User: The target is a bacterial DnaJ domain-containing protein, possibly just one domain of it: KESEQIKIDKAYKLLNVSQGEELSEIKKRFKKLLYKYHPDRVYNQGQEVVDKYTLTFQSIQAAFETIQADKSTQTTLRAS

The starting binder is this nanobody: QVQLVESGGGPVEAGGSLRLSCAASGRTDDILAAAWFRQAPGKEREFLSVLIWIVNLPSIADSVKGRFTMSRDPAKITVYLQMNGLKPEDTAVYYCAAGESFPFGEFDSPDGYDDWGQGTQVTVSS

In silico complex, binder last:
């Protein structure tokens, strides 16, 4: 079994960002990675390469979504 | 830092099935990706499948798609390779690997993984 905190920790680690960084800075790195690994950039290199980029792209998205949720939870806890 | 132990290999008749397990121990919270590879005698290590932990959706190599599936036990730090419709050409040593860094686009390269098990032999008789 994995705790939600472990999943959160893995998301920050995947994007190679610290949990203390501001969301705005993390978003800049996220956008650069999404652009670099967008499957459309390799559409003419064969399905195997497209599939690798697609999985990478999806992984970057999932990590950022997890980080966004984590930052939102931190904001909610401060407000309460 | 992560120790991996494969099990579930052995002899099997053509057309048969096997389920391989890979048990992880040590700093398992550091794992970002897990993969299965195999190596037949005289050949290079061949990528079979990868599972990215936070996506929890495996990717399967075209050569075994439809016959092999990868999964993990959400309650344990264990990944599986279900192999169906086995053929003599599937005879190989099967390896589990784990990435403690994200292997960005290098999922099918052994160089993308930091930790490896010792391997488990699968032998498919005709």
């Amino acid at each position: 079994k994995e705790s939600e905190q472990i999943k959160i920790d893995k998301a920050y680690k995947l994007l190679n960002v610290s949990q203390g960084e501001e969301l705005s800075e993390i978003k800049k790195r996220f956008k650069k990675l999404l652009y670099k690994y967008h499957p459309d950039r390799v559409y003419n290199q064969g399905q195997e390469v497209v599939d690798k980029y697609t999985l990478t792209f999806q992984s970057i998205q999932a990590a950022f979504e997890t980080i966004q949720a984590d930052k939102s939870t931190q904001t909610t806890l401060r407000a309460s | 830092q992560v120790q991996l132990v494969e099990s579930g290999g052995g002899p099997v008749e053509a057309g048969g099935s096997l389920r391989l397990s890979c048990a992880a121990s040590g700093r398992t919270d550091d794992i970002l990706a897990a993969a299965w590879f195999r190596q037949a005698p005289g050949k290079e290590r061949e990528f079979l499948s990868v599972l990215i932990w936070i996506v929890n959706l495996p990717s399967i190599a075209d050569s075994v798609k439809g016959r092999f599936t990868m999964s993990r036990d959400p309650a344990k730090i264990t990944v599986y390779l279900q192999m169906n419709g086995l053929k003599p050409e599937d005879t190989a040593v099967y390896y589990c690997a784990a990435g403690e860094s994200f292997p960005f686009g290098e999922f099918d390269s052994p160089d993308g993984y930091d930790d490896w098990g010792q391997g488990t032999q699968v032998t498919v008789s005709s």

Where does it sit?

Advisor: It lies against a mostly helical surface that includes target K10, K13, L14, Y37, K52, L55, T56 and A63. Numbering is sequential along each chain, not an antibody scheme. All structures and binding outcomes here are computed predictions, not measurements.

User: The first mutant is I54L+D108G. Binder I54, in CDR2, rests on target A11 and A63, while D108, in CDR3, forms a salt bridge with target K52. True or false: it is predicted to bind less tightly than the starting design.

Advisor: False; it is predicted to bind more tightly and becomes the current lead. L54 keeps both alanines and adds target A62, while G108 gives up the salt bridge. Leucine may fit this small nonpolar patch better, though the two mutations share the credit.

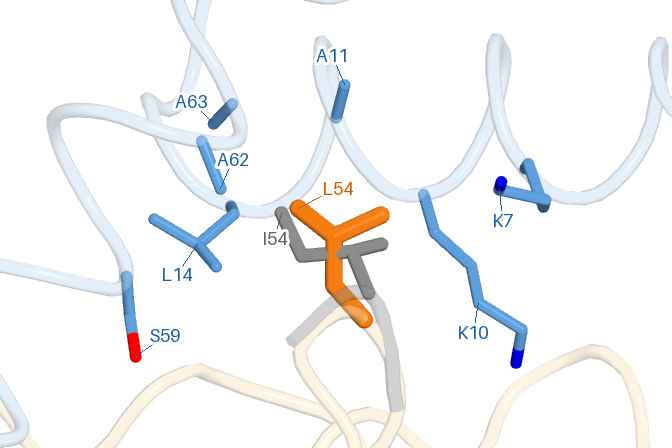
I54L near target A11, A62 and A63, with the old side chain gray, the new one orange and target residues blue. Here and below, any dashes link polar atoms that lie close in one sampled model; some don't hold up in repeat predictions, and the text doesn't count them.

User: In CDR1, L32 lies against target K10 and K13; in CDR2, binder S59 grazes target D51, K52 and L55. Would L32A+S59L be expected to outcompete the current lead?

Advisor: No, it would plausibly lose by a wide margin. L59 presses closer to those target residues, but A32 loses contact, and binder D30 and E100 lose their bonds to target K13. L32 may hold the lysines' hydrocarbon stems in place, although S59L could also hurt.

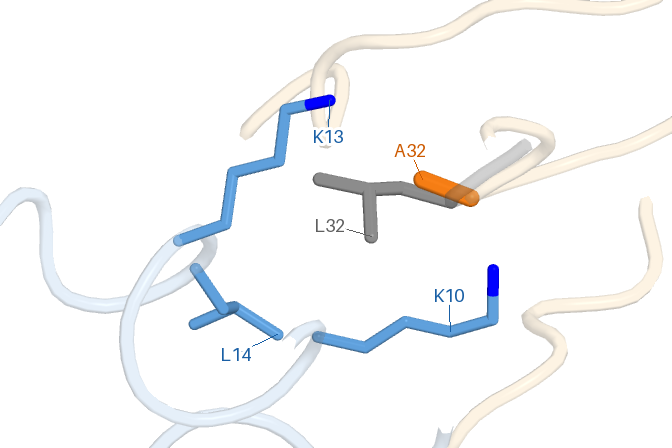
L32A beside target K10, K13 and L14.

User: Binder L54 covers target A11, A62 and A63, and binder S59 skims target D51, K52 and L55. Give a predicted verdict on L54I+S59A: tighter, looser, or same binding?

Advisor: Looser, as modelled. I54 reaches the same alanines, and A59 only brushes target L55. The contacts explain little; isoleucine's shape or the missing serine hydroxyl could be responsible.

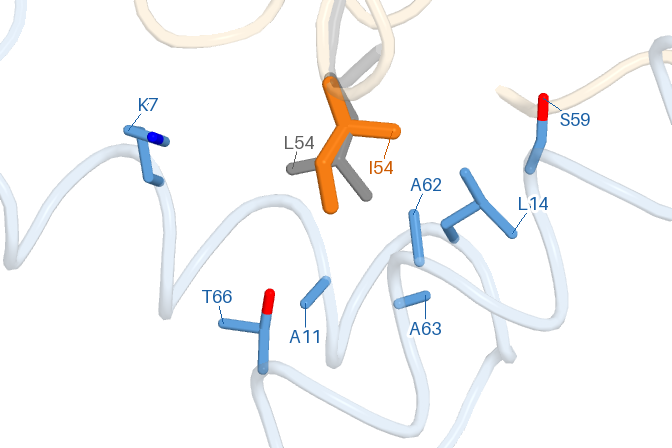
L54I among target A11, A62 and A63.

User: Binder I52, in CDR2, leans on target L55, while P103, in CDR3, has no lasting contact. True or false: I52V+P103V binds less tightly than the current lead in the prediction.

Advisor: False; predicted binding is tighter, and this becomes the current lead. V52 still meets target L55, and V103 stays clear of the target. The contacts do not explain the gain, which might come from how the loops settle.

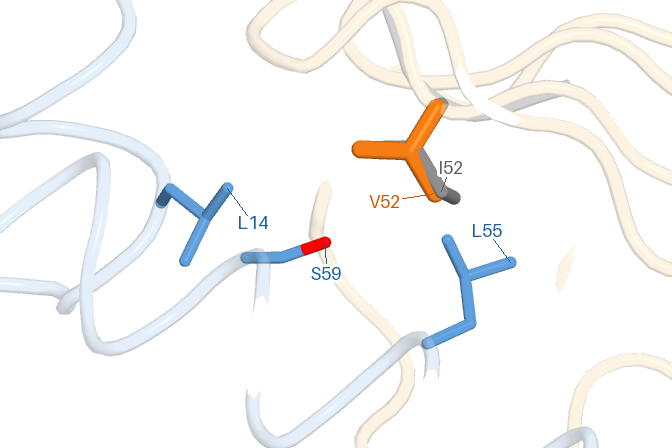
I52V near target L14, L55 and S59.

User: In CDR3, E100 makes a backbone hydrogen bond with target K13, and F104 nestles against target L33, Y37, T56 and I60. Would E100D+F104L be expected to outcompete the current lead?

Advisor: No, it would plausibly lose badly. L104 misses target L33, and both D100 and D30 lack their backbone hydrogen bonds with target K13. Binder V55 gains contact with target S59, but framework F47 and D62 lose links to target K52 and E48. Leucine probably underfills the hydrophobic patch, though the shorter acid may contribute.

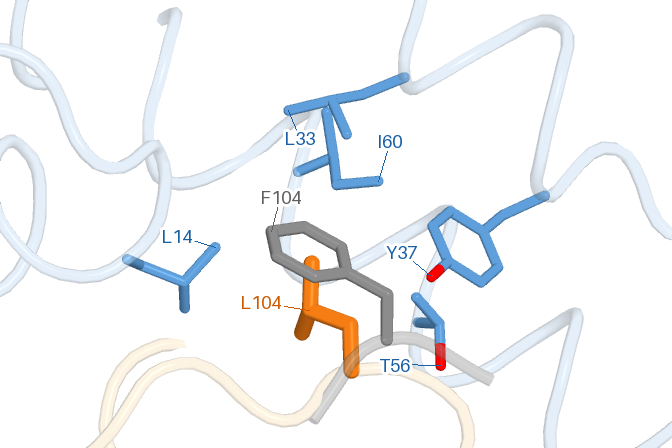
F104L against target L33, Y37, T56 and I60.

User: P58, in CDR2, only brushes target L55, and S109, in CDR3, makes no regular contact. What is the predicted verdict on P58A+S109D: tighter, looser, or the same?

Advisor: Tighter in the prediction, so both mutations join the current lead. Contacts at these positions are unchanged and offer no explanation. Removing proline may relax CDR2, or an extra negative charge may suit the lysine-rich target.

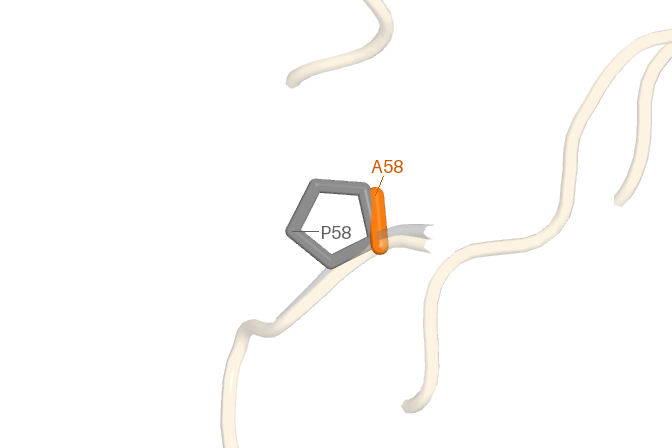
P58A, with no target residue close enough to be drawn.

User: D29, in CDR1, touches target I6 and has a backbone hydrogen bond with target K10. F102, in CDR3, lies across target L14, T56 and S59. True or false: D29S+F102L is predicted to bind less tightly than the current lead.

Advisor: True, its modelled binding is weaker. S29 preserves the aspartate's contacts, whereas L102 keeps only target L14. The likely cost is the aromatic ring, whose breadth spans the patch.

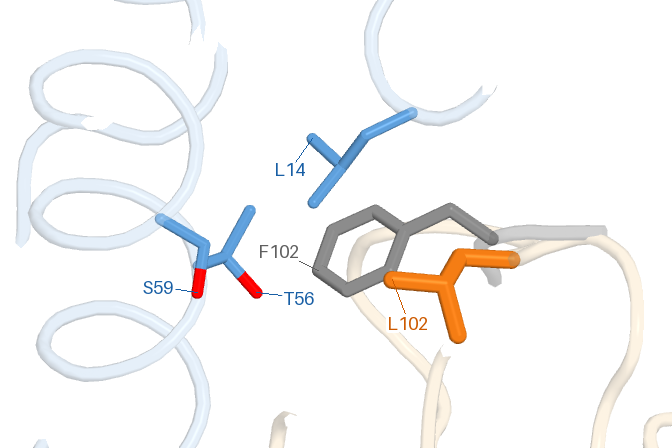
F102L beside target L14, T56 and S59.

User: In CDR2, V55 grazes target L55, Q58, S59 and A62, and L57 grazes target L55 and Q58. Would V55I+L57A be expected to outcompete the current lead?

Advisor: Plausibly not; they look evenly matched, and the lead stays. I55 sits more firmly on target Q58 and S59, while A57 just reaches target L55. These positions may be peripheral, or a small gain and loss may cancel.

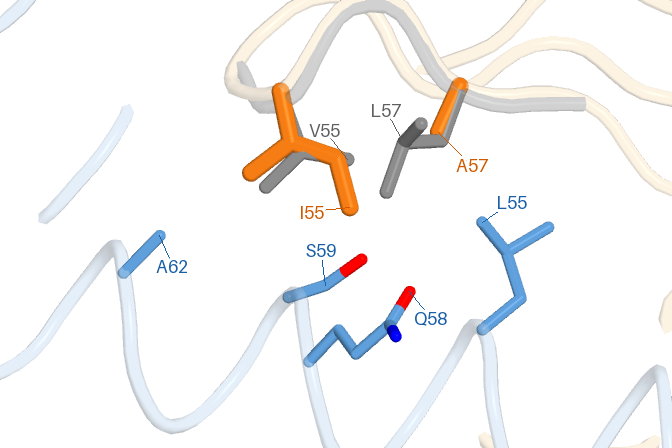
V55I and L57A near target L55, Q58, S59 and A62.

User: Binder V55 has those same light contacts, and G108 hardly reaches target K52. Is V55I+G108D predicted to be tighter, looser, or the same?

Advisor: About the same in the prediction, so neither is kept. I55 again meets target Q58 and S59. D108 restores the salt bridge to target K52, but sits near the like charge of target E48, and binder F47 loses its contact with K52. Those effects may offset each other.

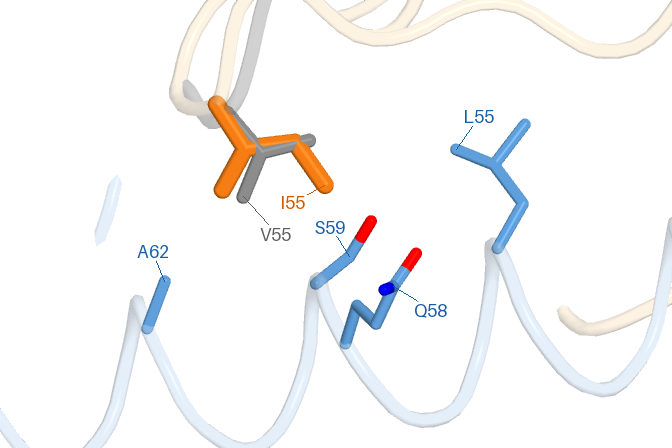
V55I near target L55, Q58, S59 and A62.

User: Now take F102L+G108D, where binder F102 spans target L14, T56 and S59, and G108 skims target K52. True or false: predicted binding is less tight than the current lead's.

Advisor: True, it is predicted to be looser. D108 pairs with target K52 and binder L57 gains target Q58, but L102 holds only target L14. Also gone are D30's salt bridge to target K13, F104's contact with target L33 and G105's hydrogen bond with target T56. Losing the ring plausibly unsettles neighboring contacts.

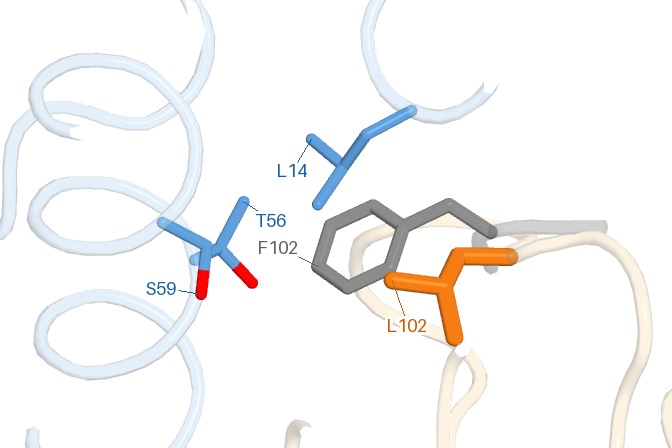
F102L next to target L14, T56 and S59.

User: Binder L32 rests on target K10 and K13, and F102 on target L14, T56 and S59. Would L32G+F102L be expected to outcompete the current lead?

Advisor: No, it would plausibly fall far behind. G32 scarcely reaches target K10, and L102 retains only target L14. E100 gains a salt bridge to target K13, but its backbone hydrogen bond and D30's bonds to that lysine disappear. The same bonds vanish in the L32A mutant, suggesting that L32 supports them.

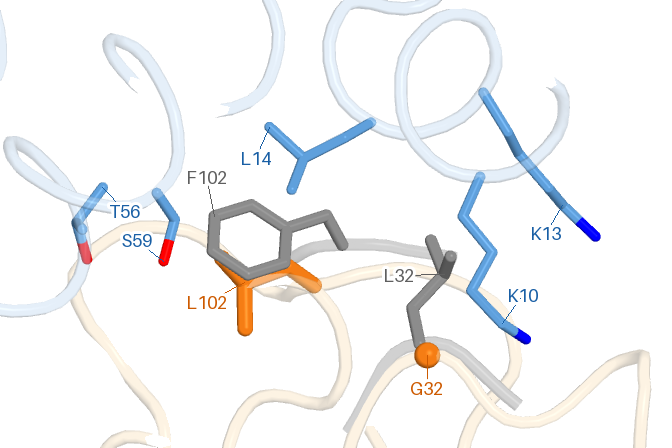
F102L and L32G with target K10, K13, L14, T56 and S59.

User: Binder L32 lies along target K10 and K13, and F104 covers target L33, Y37, T56 and I60. What is the predicted verdict on L32E+F104K?

Advisor: Much looser as modelled, and the nanobody takes a different pose. E32 forms a salt bridge with target K36 and a hydrogen bond with target Y37, while K104 only brushes target R41. Charging these hydrophobic side chains probably removes the packing that holds the original pose.

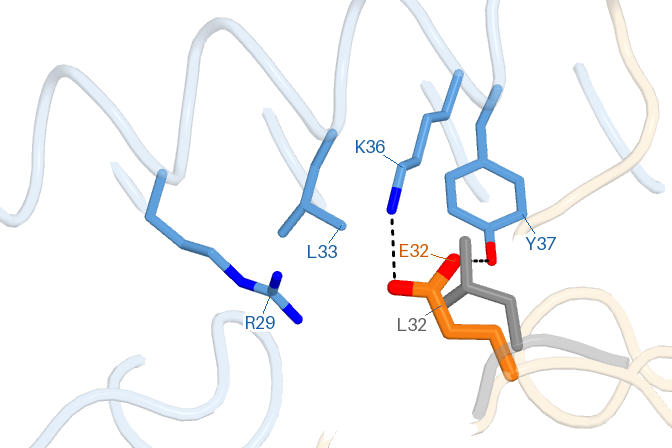
L32E, with the old binder laid onto the new pose, near target R29, L33, K36 and Y37.

User: Binder D29 contacts target I6 and K10, and G105, in CDR3, makes a backbone hydrogen bond with target T56. True or false: D29V+G105M is predicted to bind less tightly than the current lead.

Advisor: True, and the predicted drop is large. V29 keeps the aspartate's contacts, but M105 loses the hydrogen bond and merely skims target Y37. Glycine may allow a close approach that methionine prevents, though D29V cannot be ruled out.

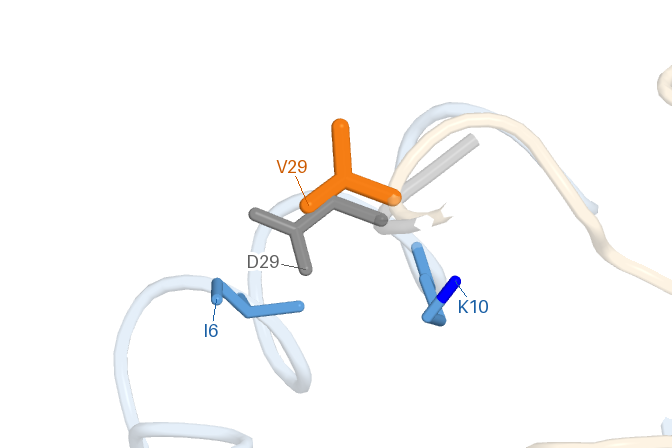
D29V beside target I6 and K10.

User: Binder D29 meets target I6 and K10, while L57 lightly touches target L55 and Q58. Would D29S+L57A be expected to outcompete the current lead?

Advisor: Plausibly not; they look level, and the lead is unchanged. S29 keeps the I6 contact and the backbone hydrogen bond, and A57 grazes target L55. The aspartate's charge seems dispensable, which points to F102L as the cost in D29S+F102L.

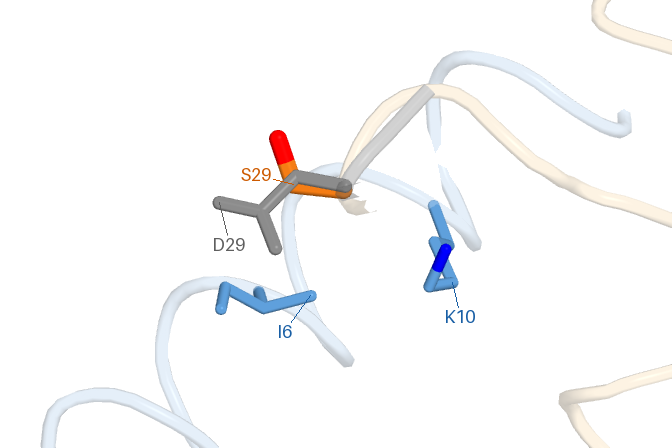
D29S beside target I6 and K10.

User: D30, in CDR1, holds target K13 by a salt bridge and a backbone hydrogen bond, and binder S59 skims target D51, K52 and L55. Is D30E+S59K predicted to be tighter, looser, or the same?

Advisor: Far looser in the prediction. E30 keeps the hydrogen bond but not the salt bridge. K59 presses against target D51 and L55, and binder D62 loses a hydrogen bond to target E48's backbone. Glutamate may be too long to pair well, or lysine may crowd its neighbors.

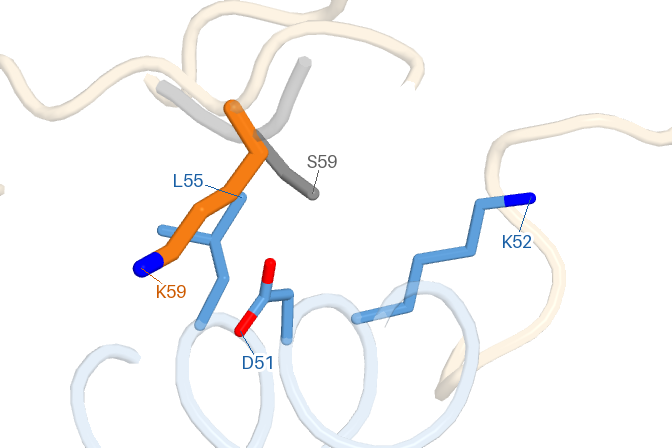
S59K near target D51, K52 and L55.

User: Binder L54 sits on target A11, A62 and A63, and A58 brushes target L55. True or false: L54I+A58I has weaker predicted binding than the current lead.

Advisor: True, it is predicted to bind less tightly. I54 keeps the alanines and adds target S59, while I58 still only brushes target L55, so the contacts do not account for it. Both L54I mutants fall behind, hinting that leucine's shape fits better, although neither isolates it.

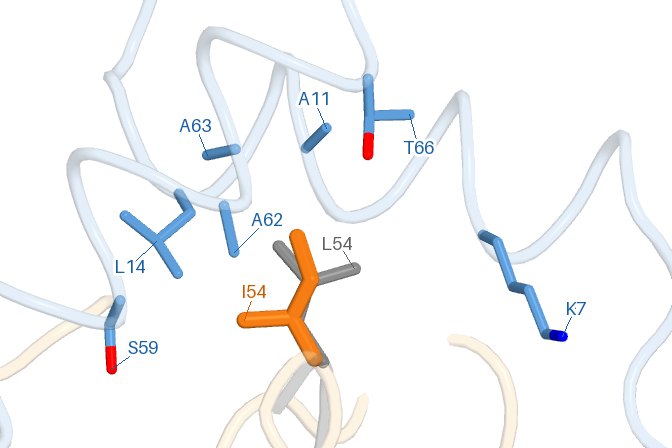
L54I among target A11, S59, A62 and A63.

User: Binder L54 occupies that alanine patch, and V55 grazes target L55, Q58, S59 and A62. Would L54Y+V55T be expected to outcompete the current lead?

Advisor: No, it would plausibly lose heavily. Y54 adds contact with target K7 and hydrogen bonds to target T66 and the A62 backbone. T55 meets target S59 and L57 meets target Q58, but D29 loses its backbone hydrogen bond with target K10. The bulky ring may displace CDR1, though V55T could contribute.

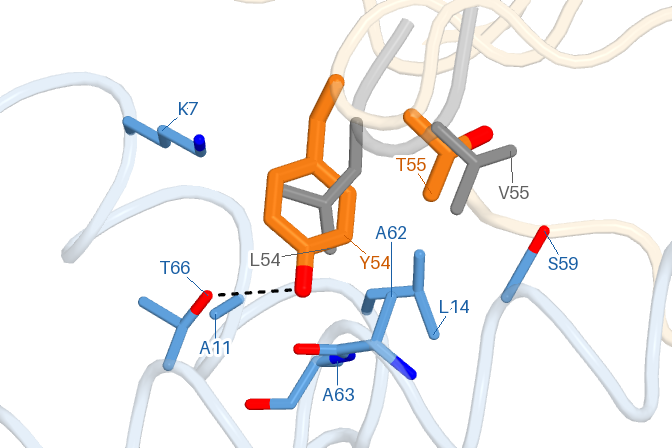
L54Y and V55T near target K7, A11, S59, A62, A63 and T66.

User: Which design comes out best overall?

Advisor: It is I52V+I54L+P58A+P103V+D108G+S109D, predicted to bind far better than the start, with a confidently modelled interface: QVQLVESGGGPVEAGGSLRLSCAASGRTDDILAAAWFRQAPGKEREFLSVLVWLVNLASIADSVKGRFTMSRDPAKITVYLQMNGLKPEDTAVYYCAAGESFVFGEFGDPDGYDDWGQGTQVTVSS

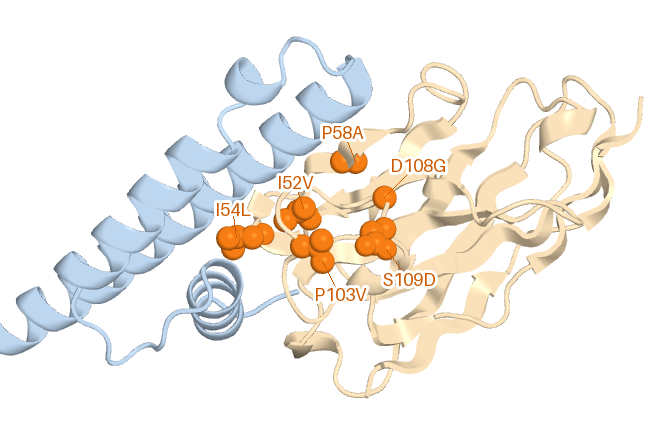
The final complex, with the target pale blue, the binder pale orange and side chains that differ from the start as orange spheres.

User: What does this target want from a binder?

Advisor: The predictions favor a hydrophobic core with polar contacts around it, though paired mutations make each assignment an inference. In CDR3, they favor aromatic F102 over target L14, T56 and S59, aromatic F104 against target L33, Y37, T56 and I60, and glycine at 105 for the backbone hydrogen bond with T56. In CDR1, they favor hydrophobic L32 along target K10 and K13, with aspartate at 30 pairing with K13. In CDR2, leucine at 54 suits the target's alanine patch.

Binder V52 and F107 also cover target L55, while framework F47, D62 and K65 meet target K52, E48 and D51 respectively, and E100 hydrogen-bonds to target K13. Binder positions 29, 55, 57 and 108 appear to tolerate the modest changes S, I, A and D respectively.

The predictions argue against shrinking or charging L32 and F104, trimming F102, lengthening D30, and adding bulk at binder 54, 59 or 105. Extra contacts at the edge do not appear to make up for a disturbed core.